# A nanobody against an XkdX family protein

Our target was an XkdX family protein from Bacillota: MTFKQAFFKIYDRKINAGEITFSQTGIKKDDFTRLCTEEGFVFDEETLEKISVTMKLTEAEKTMLSDTLEKDIVSK

We began with this nanobody, numbered sequentially along the chain: QVQLQESGGGLVQAGGSLRLSCAASGSRLQYLTNGWYRQAPGKQRELLASIGTTGGTKYADSVKDRFTISRDNAKNTVYLQINSLKPEDTAVYYCNSAVVFGEDDREDYWGQGTQVTVSS

Here is the predicted structure of the unmutated complex.
């Protein structure tokens, strides 16, 4: 499972359930567009730390995302 | 950067079927919301079907029993199967991909369209 697959599994569930909105995540639109459209793009550490709070990630969800990061790192 | 190319349109007799294809380049469709629209002469462009990043689908009531959207992530292609075609289905069919940020906030990418003509 790639970072993008894990992220969108979590993100889409929370959006569809009404638990979060995109604006609540604090993700920059440009970064979200890059995540959706660029092979190999992943959020930087600052963004990952932010969304762990803003997306209300459980420990299992945090672990799912962190386990994928070594495969999809994009230098910033 | 997202580039969409439709194919599969043409002339077909009423009651027939077509499979429309939308091949993407420059981006992976699986991380976008994908949809099919159509526009008949003198009418506004209408949404027919969409497929979300997790594979969830939605259909316009006018077509939900006859049209099927699907996505093949390995081929980076979205399909629209259009069955039991009627003359009123005659239109240009457009592929759409979008990054969705929320209500009324999205970044759309469009193909050039493919003509479907249904004869009686």
């Amino acid at each position: 499972m790639t970072f993008k697959q894990a992220f969108f599994k979590i993100y889409d569930r929370k959006i569809n359930a009404g638990e979060i909105t995109f604006s609540q995540t604090g993700i920059k639109k440009d970064d979200f567009t890059r995540l959706c459209t660029e092979e190999g793009f992943v959020f930087d550490e600052e963004t990952l730390e932010k969304i762990s709070v803003t997306m209300k990630l459980t420990e299992a969800e945090k672990t799912m995302l962190s386990d994928t990061l070594e495969k999809d790192i994009v230098s910033k | 950067q997202v580039q969409l190319q439709e194919s599969g349109g043409g002339l077909v007799q009423a009651g027939g079927s077509l499979r429309l294809s939308c091949a993407a380049s420059g981006s992976r469709l699986q991380y976008l919301t994908n949809g099919w629209y159509r526009q008949a002469p003198g009418k506004q462009r209408e949404l027919l079907a969409s497929i979300g990043t997790t594979g969830g689908t939605k259909y316009a009531d006018s077509v939900k029993d006859r049209f099927t959207i699907s996505r093949d992530n390995a081929k980076n292609t979205v399909y629209l199967q259009i069955n039991s075609l009627k003359p009123e289905d005659t239109a240009v069919y457009y592929c759409n991909s979008a990054v969705v940020f929320g209500e009324d906030d999205r970044e759309d990418y469009w193909g050039q369209g493919t003509q479907v003509t249904v004869s009686s």

Every structure and binding effect you will meet here was computed, and none was observed in an experiment.

## CDR1 and the target's Cys36 and Thr37

The first step was p.Leu32Tyr/p.Tyr109Phe, and predicted affinity came out lower than for the starting design. In the binder's CDR1, Leu32 had only grazed the target's Cys36 and Thr37. Tyrosine settled against Thr37, but the binder's Ser27 stopped resting there, and position 109 in CDR3 lost its faint contacts. We could not separate the two swaps, and the start remained the current lead.

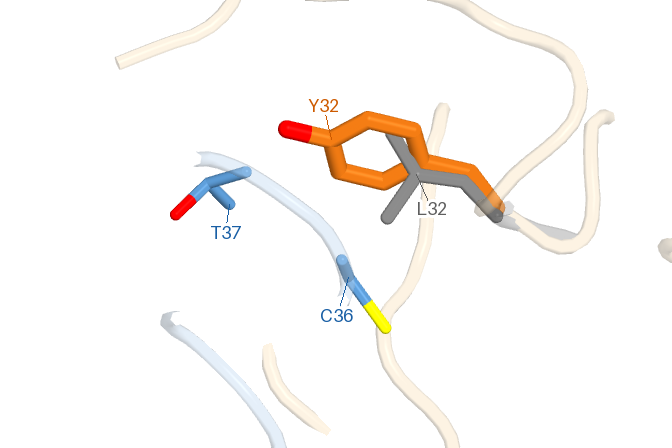
Here is p.Leu32Tyr beside the target's Cys36 and Thr37, with the old side chain gray, the new one orange and target residues blue. Throughout, dashed lines are the polar contacts of just the one model drawn; the text follows the consensus of the predictions, so the two can differ.

Next came p.Leu32Asn alone, and its predicted effect was detrimental. Asparagine merely brushed the target's Cys36, while the binder's Val99 lost contact with Thr33. A small polar group probably covered this patch less well than leucine had.

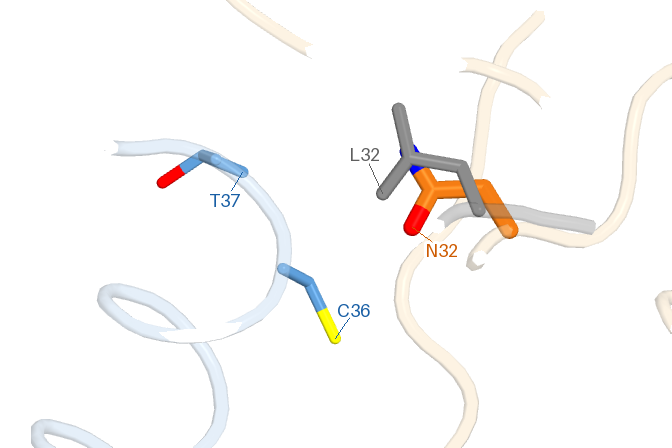
This is p.Leu32Asn with the target's Cys36 and Thr37.

## CDR2 and the target's Asp12

With p.Gly52Ser/p.Thr54Gly, there was reason to expect stronger binding. The binder's position 52 made no lasting contact either way. Thr54 had leaned against the target's Asp12, whereas glycine hydrogen-bonded to it through the backbone. Perhaps the more flexible glycine let the loop offer that bond, though neither swap was tried alone. This pair became the current lead.

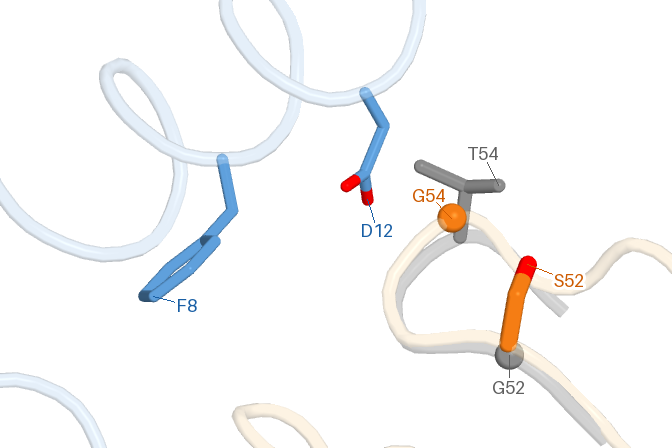
We see p.Gly52Ser/p.Thr54Gly near the target's Phe8 and Asp12.

## CDR3 and the target's Phe32

The binder bearing p.Val99His was predicted to stick far worse than the current lead. Its Val99 had nestled against the target's Phe32, Thr33 and Cys36, and with histidine, no reliable bound arrangement emerged. I would infer that a larger, polar ring fitted poorly on this mostly nonpolar stretch of helix.

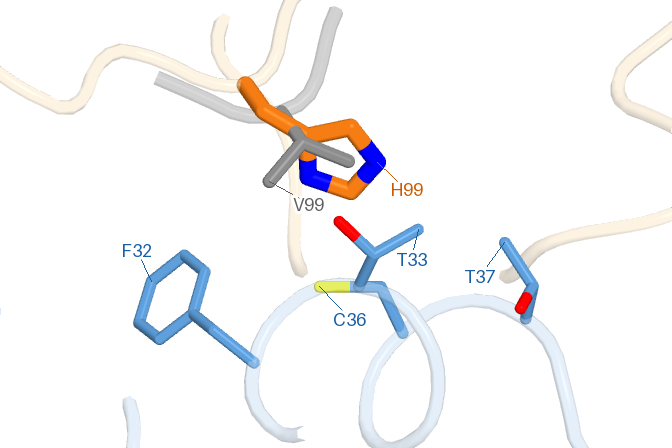
This shows p.Val99His with the target's Phe32, Thr33, Cys36 and Thr37.

## CDR1 and its neighbors

We then came to p.Gln30Phe/p.Thr53Ser, a probable impairment. Phenylalanine made fuller contact with the target's Gln5 than glutamine had. In CDR2, serine lay against the target's Phe8 but lacked threonine's hydrogen bond to Asp12. That lost bond may have mattered, although the pairing left the cause open.

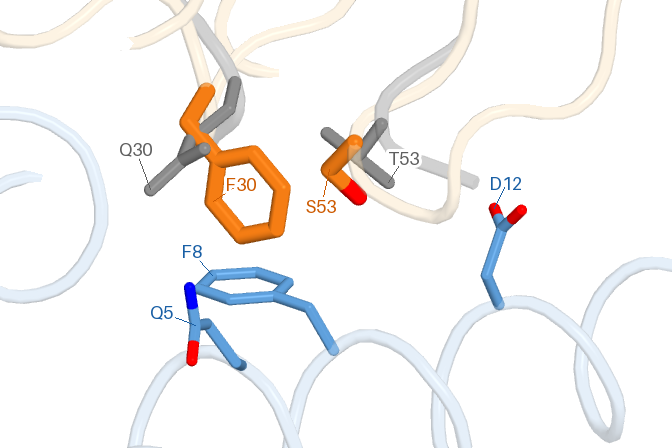
Here is p.Gln30Phe/p.Thr53Ser with the target's Gln5, Phe8 and Asp12.

The computed verdict on p.Tyr31Gln was reduced binding. Glutamine kept tyrosine's contacts with the target's Lys4, Phe8 and Cys36, and even added a hydrogen bond to the Cys36 backbone. But look along the loop: the binder's Ser27 lost its bond to the Thr37 backbone, and its Arg28 left the target's Glu39. The aromatic ring may have helped hold CDR1 in place.

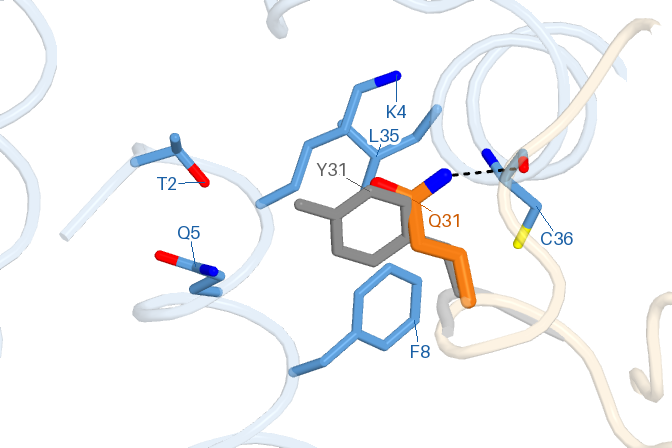
This is p.Tyr31Gln among target residues including Lys4, Phe8 and Cys36.

For p.Leu32Asp/p.Tyr109His, predicted affinity was far lower. Both original binder residues had lightly touched the area around the target's Thr37, and the variant could not be placed with confidence. A charge beside Cys36 and Thr37 may have been costly, in keeping with the asparagine result, but histidine could also have contributed.

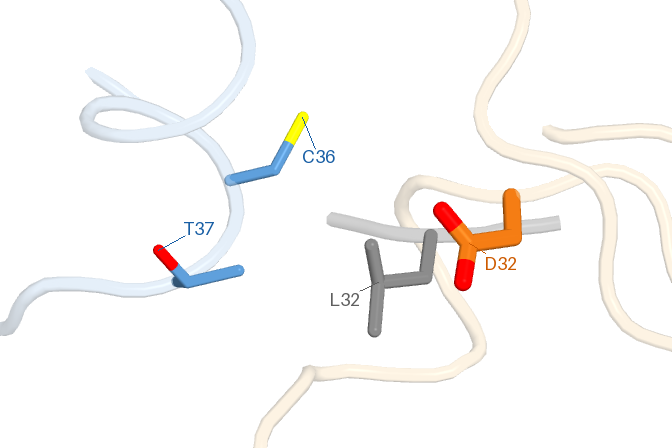
We see p.Leu32Asp beside the target's Cys36 and Thr37.

The expected effect of p.Ser27Asp was detrimental. In the current lead, the binder's Ser27 hydrogen-bonded to the backbone of the target's Cys36 and Thr37. Aspartate still touched Thr37 but made neither bond, and the binder's Arg28 lost Glu39. A hydroxyl can donate a hydrogen bond to a backbone carbonyl and a carboxylate cannot, which offered a plausible explanation.

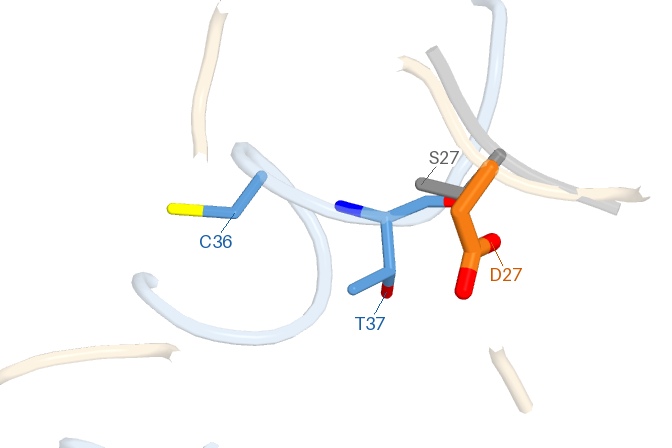
This shows p.Ser27Asp with the target's Cys36 and Thr37.

## The hydrophobic residues of CDR3

With p.Val99Thr/p.Phe101Asp, we had reason to expect much weaker binding. The binder's Phe101 had lain against the target's Phe22, Lys29 and Phe32, with Val99 sharing that last ring. The variant yielded no trustworthy complex. Making both residues polar presumably removed much of the hydrophobic contact, in shares we could not tell apart.

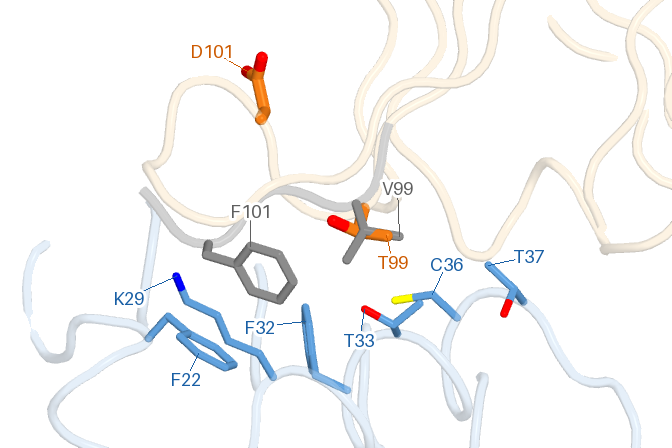
Here p.Val99Thr/p.Phe101Asp is laid onto the earlier design's pose, near target residues including Phe22, Lys29, Phe32 and Cys36.

## Around the target's Thr37 and Asn16

The binder carrying p.Leu32Phe/p.Ser52Arg was predicted to stick better than the current lead. Its new phenylalanine rested against both Cys36 and Thr37 of the target, which leucine had only skimmed. Arginine reached where serine had not, forming a salt bridge with the target's Asp12 and lying along Asn16 with a hydrogen bond to it. The binder's Thr53 also gained contact with Phe8, while its Val99 lost Thr33.

Both swaps made chemical sense, with a nonpolar ring covering a surface and a long cation meeting an acid, so neither could claim sole credit. Together they gave us the new current lead.

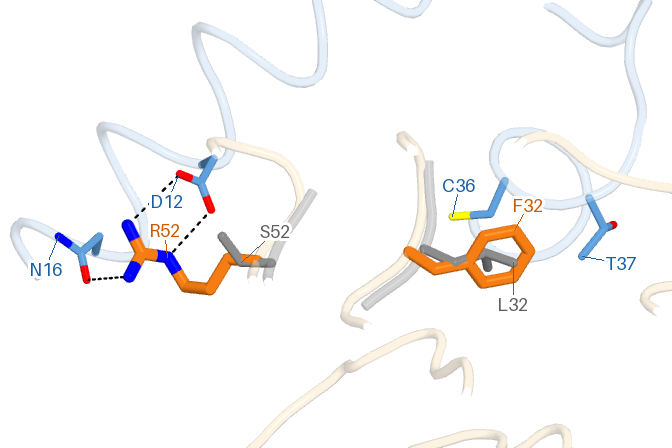
This is p.Leu32Phe/p.Ser52Arg with the target's Asp12, Asn16, Cys36 and Thr37.

## Around the target's Lys29 and Thr33

The step p.Gln30Phe/p.Asp105Gln was a probable impairment, and a large one. Phenylalanine spread over the target's Gln5 and Lys9, but the binder's Tyr31 lost Gln5, and its Ser27 shifted its backbone partner from Thr37 to Cys36. In CDR3, the salt bridge from Asp105 to the target's Lys29 became a neutral hydrogen bond. Losing that charge pair was one likely cost.

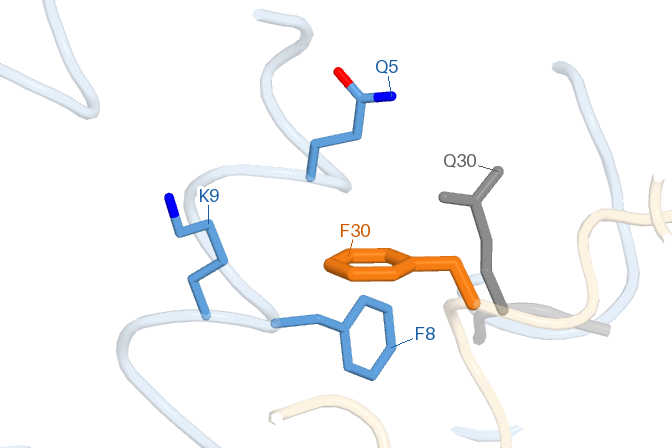
We see p.Gln30Phe near the target's Gln5, Phe8 and Lys9.

On p.Thr53Ser/p.Phe101Tyr, the computed verdict was greatly reduced binding. Serine again touched the target's Phe8 without bonding to Asp12. Tyrosine kept phenylalanine's contacts and added a hydrogen bond to the target's Thr33, but the binder's Glu107 lost its own bond to that residue. So the new bond looked more like an exchange than a gain.

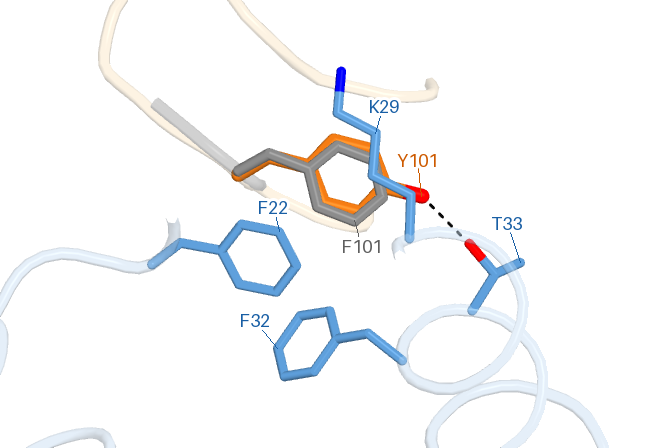
This shows p.Phe101Tyr with the target's Phe22, Lys29, Phe32 and Thr33.

For p.Phe101Tyr/p.Asp105Gln, modelled affinity was far lower than the current lead's. Tyrosine once more took over the bond to the target's Thr33 from the binder's Glu107. Glutamine hardly reached Lys29 this time, and the binder's Tyr31 lost Gln5. Both variants lacking Asp105 had now fared very poorly, which suggested that the salt bridge mattered, without isolating it.

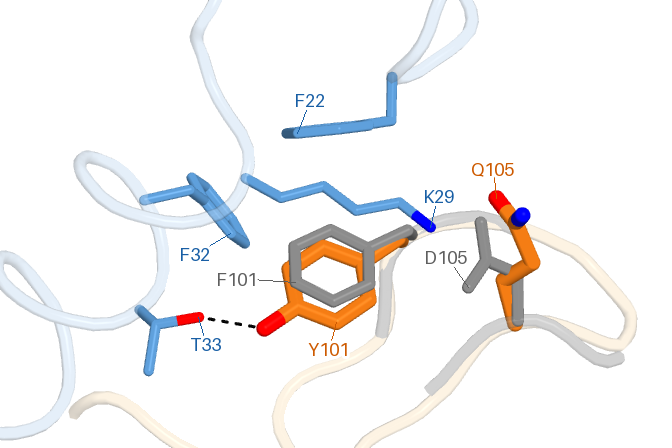
Here is p.Phe101Tyr/p.Asp105Gln with the target's Phe22, Lys29, Phe32 and Thr33.

Then came p.Glu107Leu, whose predicted effect was beneficial. The binder's glutamate had both touched and hydrogen-bonded to the target's Thr33, and leucine kept only the nonpolar contact. Why would giving up a bond help? The contacts did not say, but leucine may have covered threonine's methyl group without the cost of stripping water from a charge. We carried this swap into the current lead.

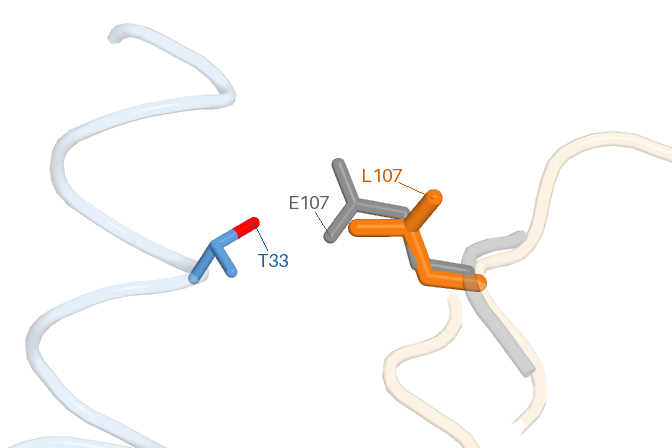
This is p.Glu107Leu against the target's Thr33.

There was reason to expect weaker binding from p.Gln30Phe/p.Phe101Tyr. Phenylalanine met the target's Gln5, tyrosine bonded to Thr33, and the binder's Tyr109 gained contact with Thr37. However, its Leu107 came off Thr33, and its Ser27 again traded the Thr37 backbone for that of Cys36. Each swap had now appeared in three unfavorable pairs, though never alone.

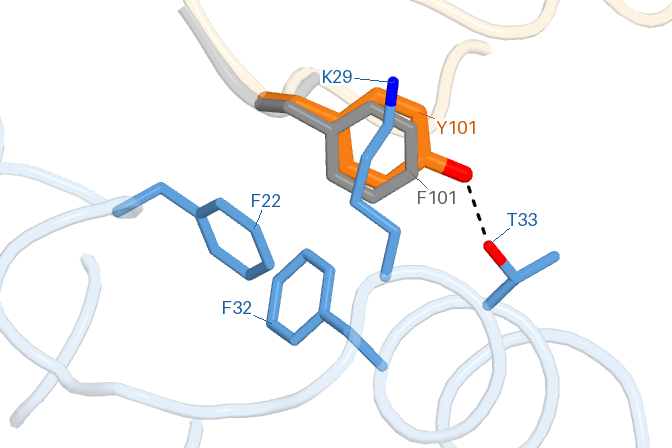
We see p.Phe101Tyr among the target's Phe22, Lys29, Phe32 and Thr33.

## CDR1 and the target's backbone

The binder bearing p.Ser27Leu/p.Tyr31Phe was expected to stick far worse than the current lead. Leucine lost both the hydrogen bond and the contact that serine had made with the target's Thr37. Phenylalanine kept Lys4, Phe8 and Cys36 but not Gln5, and the binder's Leu107 left Thr33. Two hydroxyls had gone at once, and either might have mattered.

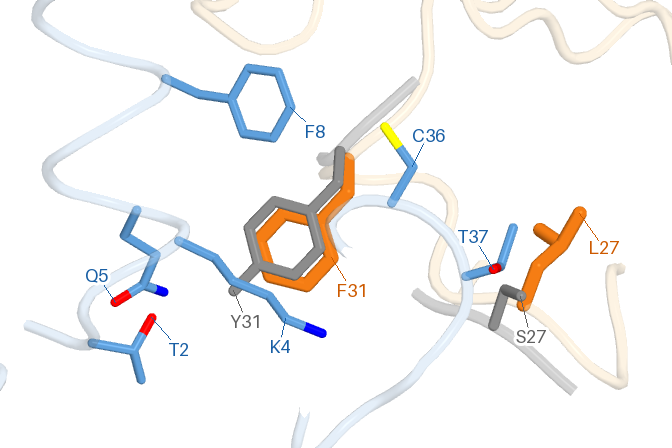
This shows p.Ser27Leu/p.Tyr31Phe with target residues including Lys4, Gln5, Phe8, Cys36 and Thr37.

The step p.Ser27Arg/p.Val100Leu was a probable severe impairment. Arginine touched the target's Thr37 without bonding to its backbone. In CDR3, leucine only skirted the target's Tyr11 and Phe32, just as valine had. Every replacement for the binder's Ser27 had thus lost the backbone bond, suggesting that a short hydroxyl suited this spot, though leucine's share here remained unknown.

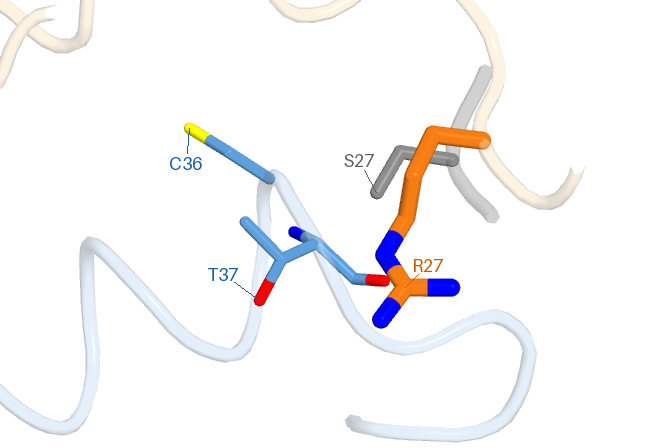
Here is p.Ser27Arg beside the target's Cys36 and Thr37.

## What this target wanted

The best design carried p.Leu32Phe/p.Gly52Arg/p.Thr54Gly/p.Glu107Leu relative to the start. It was predicted to bind far better, with a confidently modelled interface.

Its sequence was: QVQLQESGGGLVQAGGSLRLSCAASGSRLQYFTNGWYRQAPGKQRELLASIRTGGGTKYADSVKDRFTISRDNAKNTVYLQINSLKPEDTAVYYCNSAVVFGEDDRLDYWGQGTQVTVSS

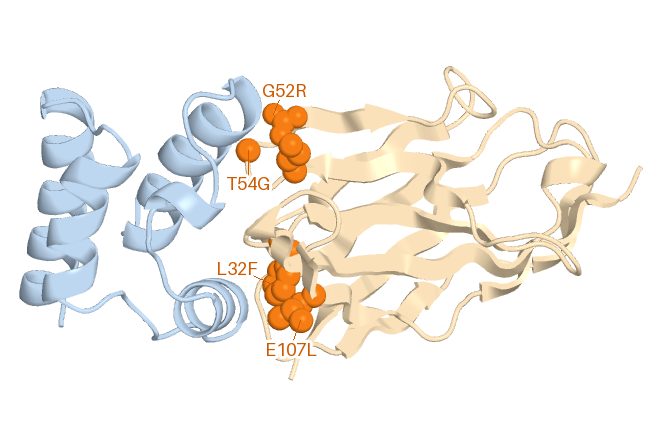
This is the whole final complex, with the target pale blue, the binder pale orange and the side chains that differ from the start as orange spheres.

So what should you take away? The predictions favored a largely nonpolar center. The binder's Val99 and Phe101 covered the target's Phe32 and its neighbors, and Leu107 covered Thr33. In CDR1, they favored aromatic rings: Tyr31 over the target's Lys4, Gln5, Phe8 and Cys36, and the binder's Phe32 over Cys36 and Thr37.

Around that center, they favored well-matched polar groups. The binder's Ser27 bonded to the target's backbone, and its Asp105 paired with Lys29. In CDR2, Arg52, Thr53 and the Gly54 backbone converged on the target's Asp12, with arginine also reaching Asn16.

They disfavored polar or charged replacements at binder positions 32, 99 and 101, phenylalanine at 30, and the loss of Ser27, Tyr31, Thr53 or Asp105, though much of that evidence came from paired swaps. And they gave reason to distrust a new hydrogen bond that came at the price of a neighbor's contact.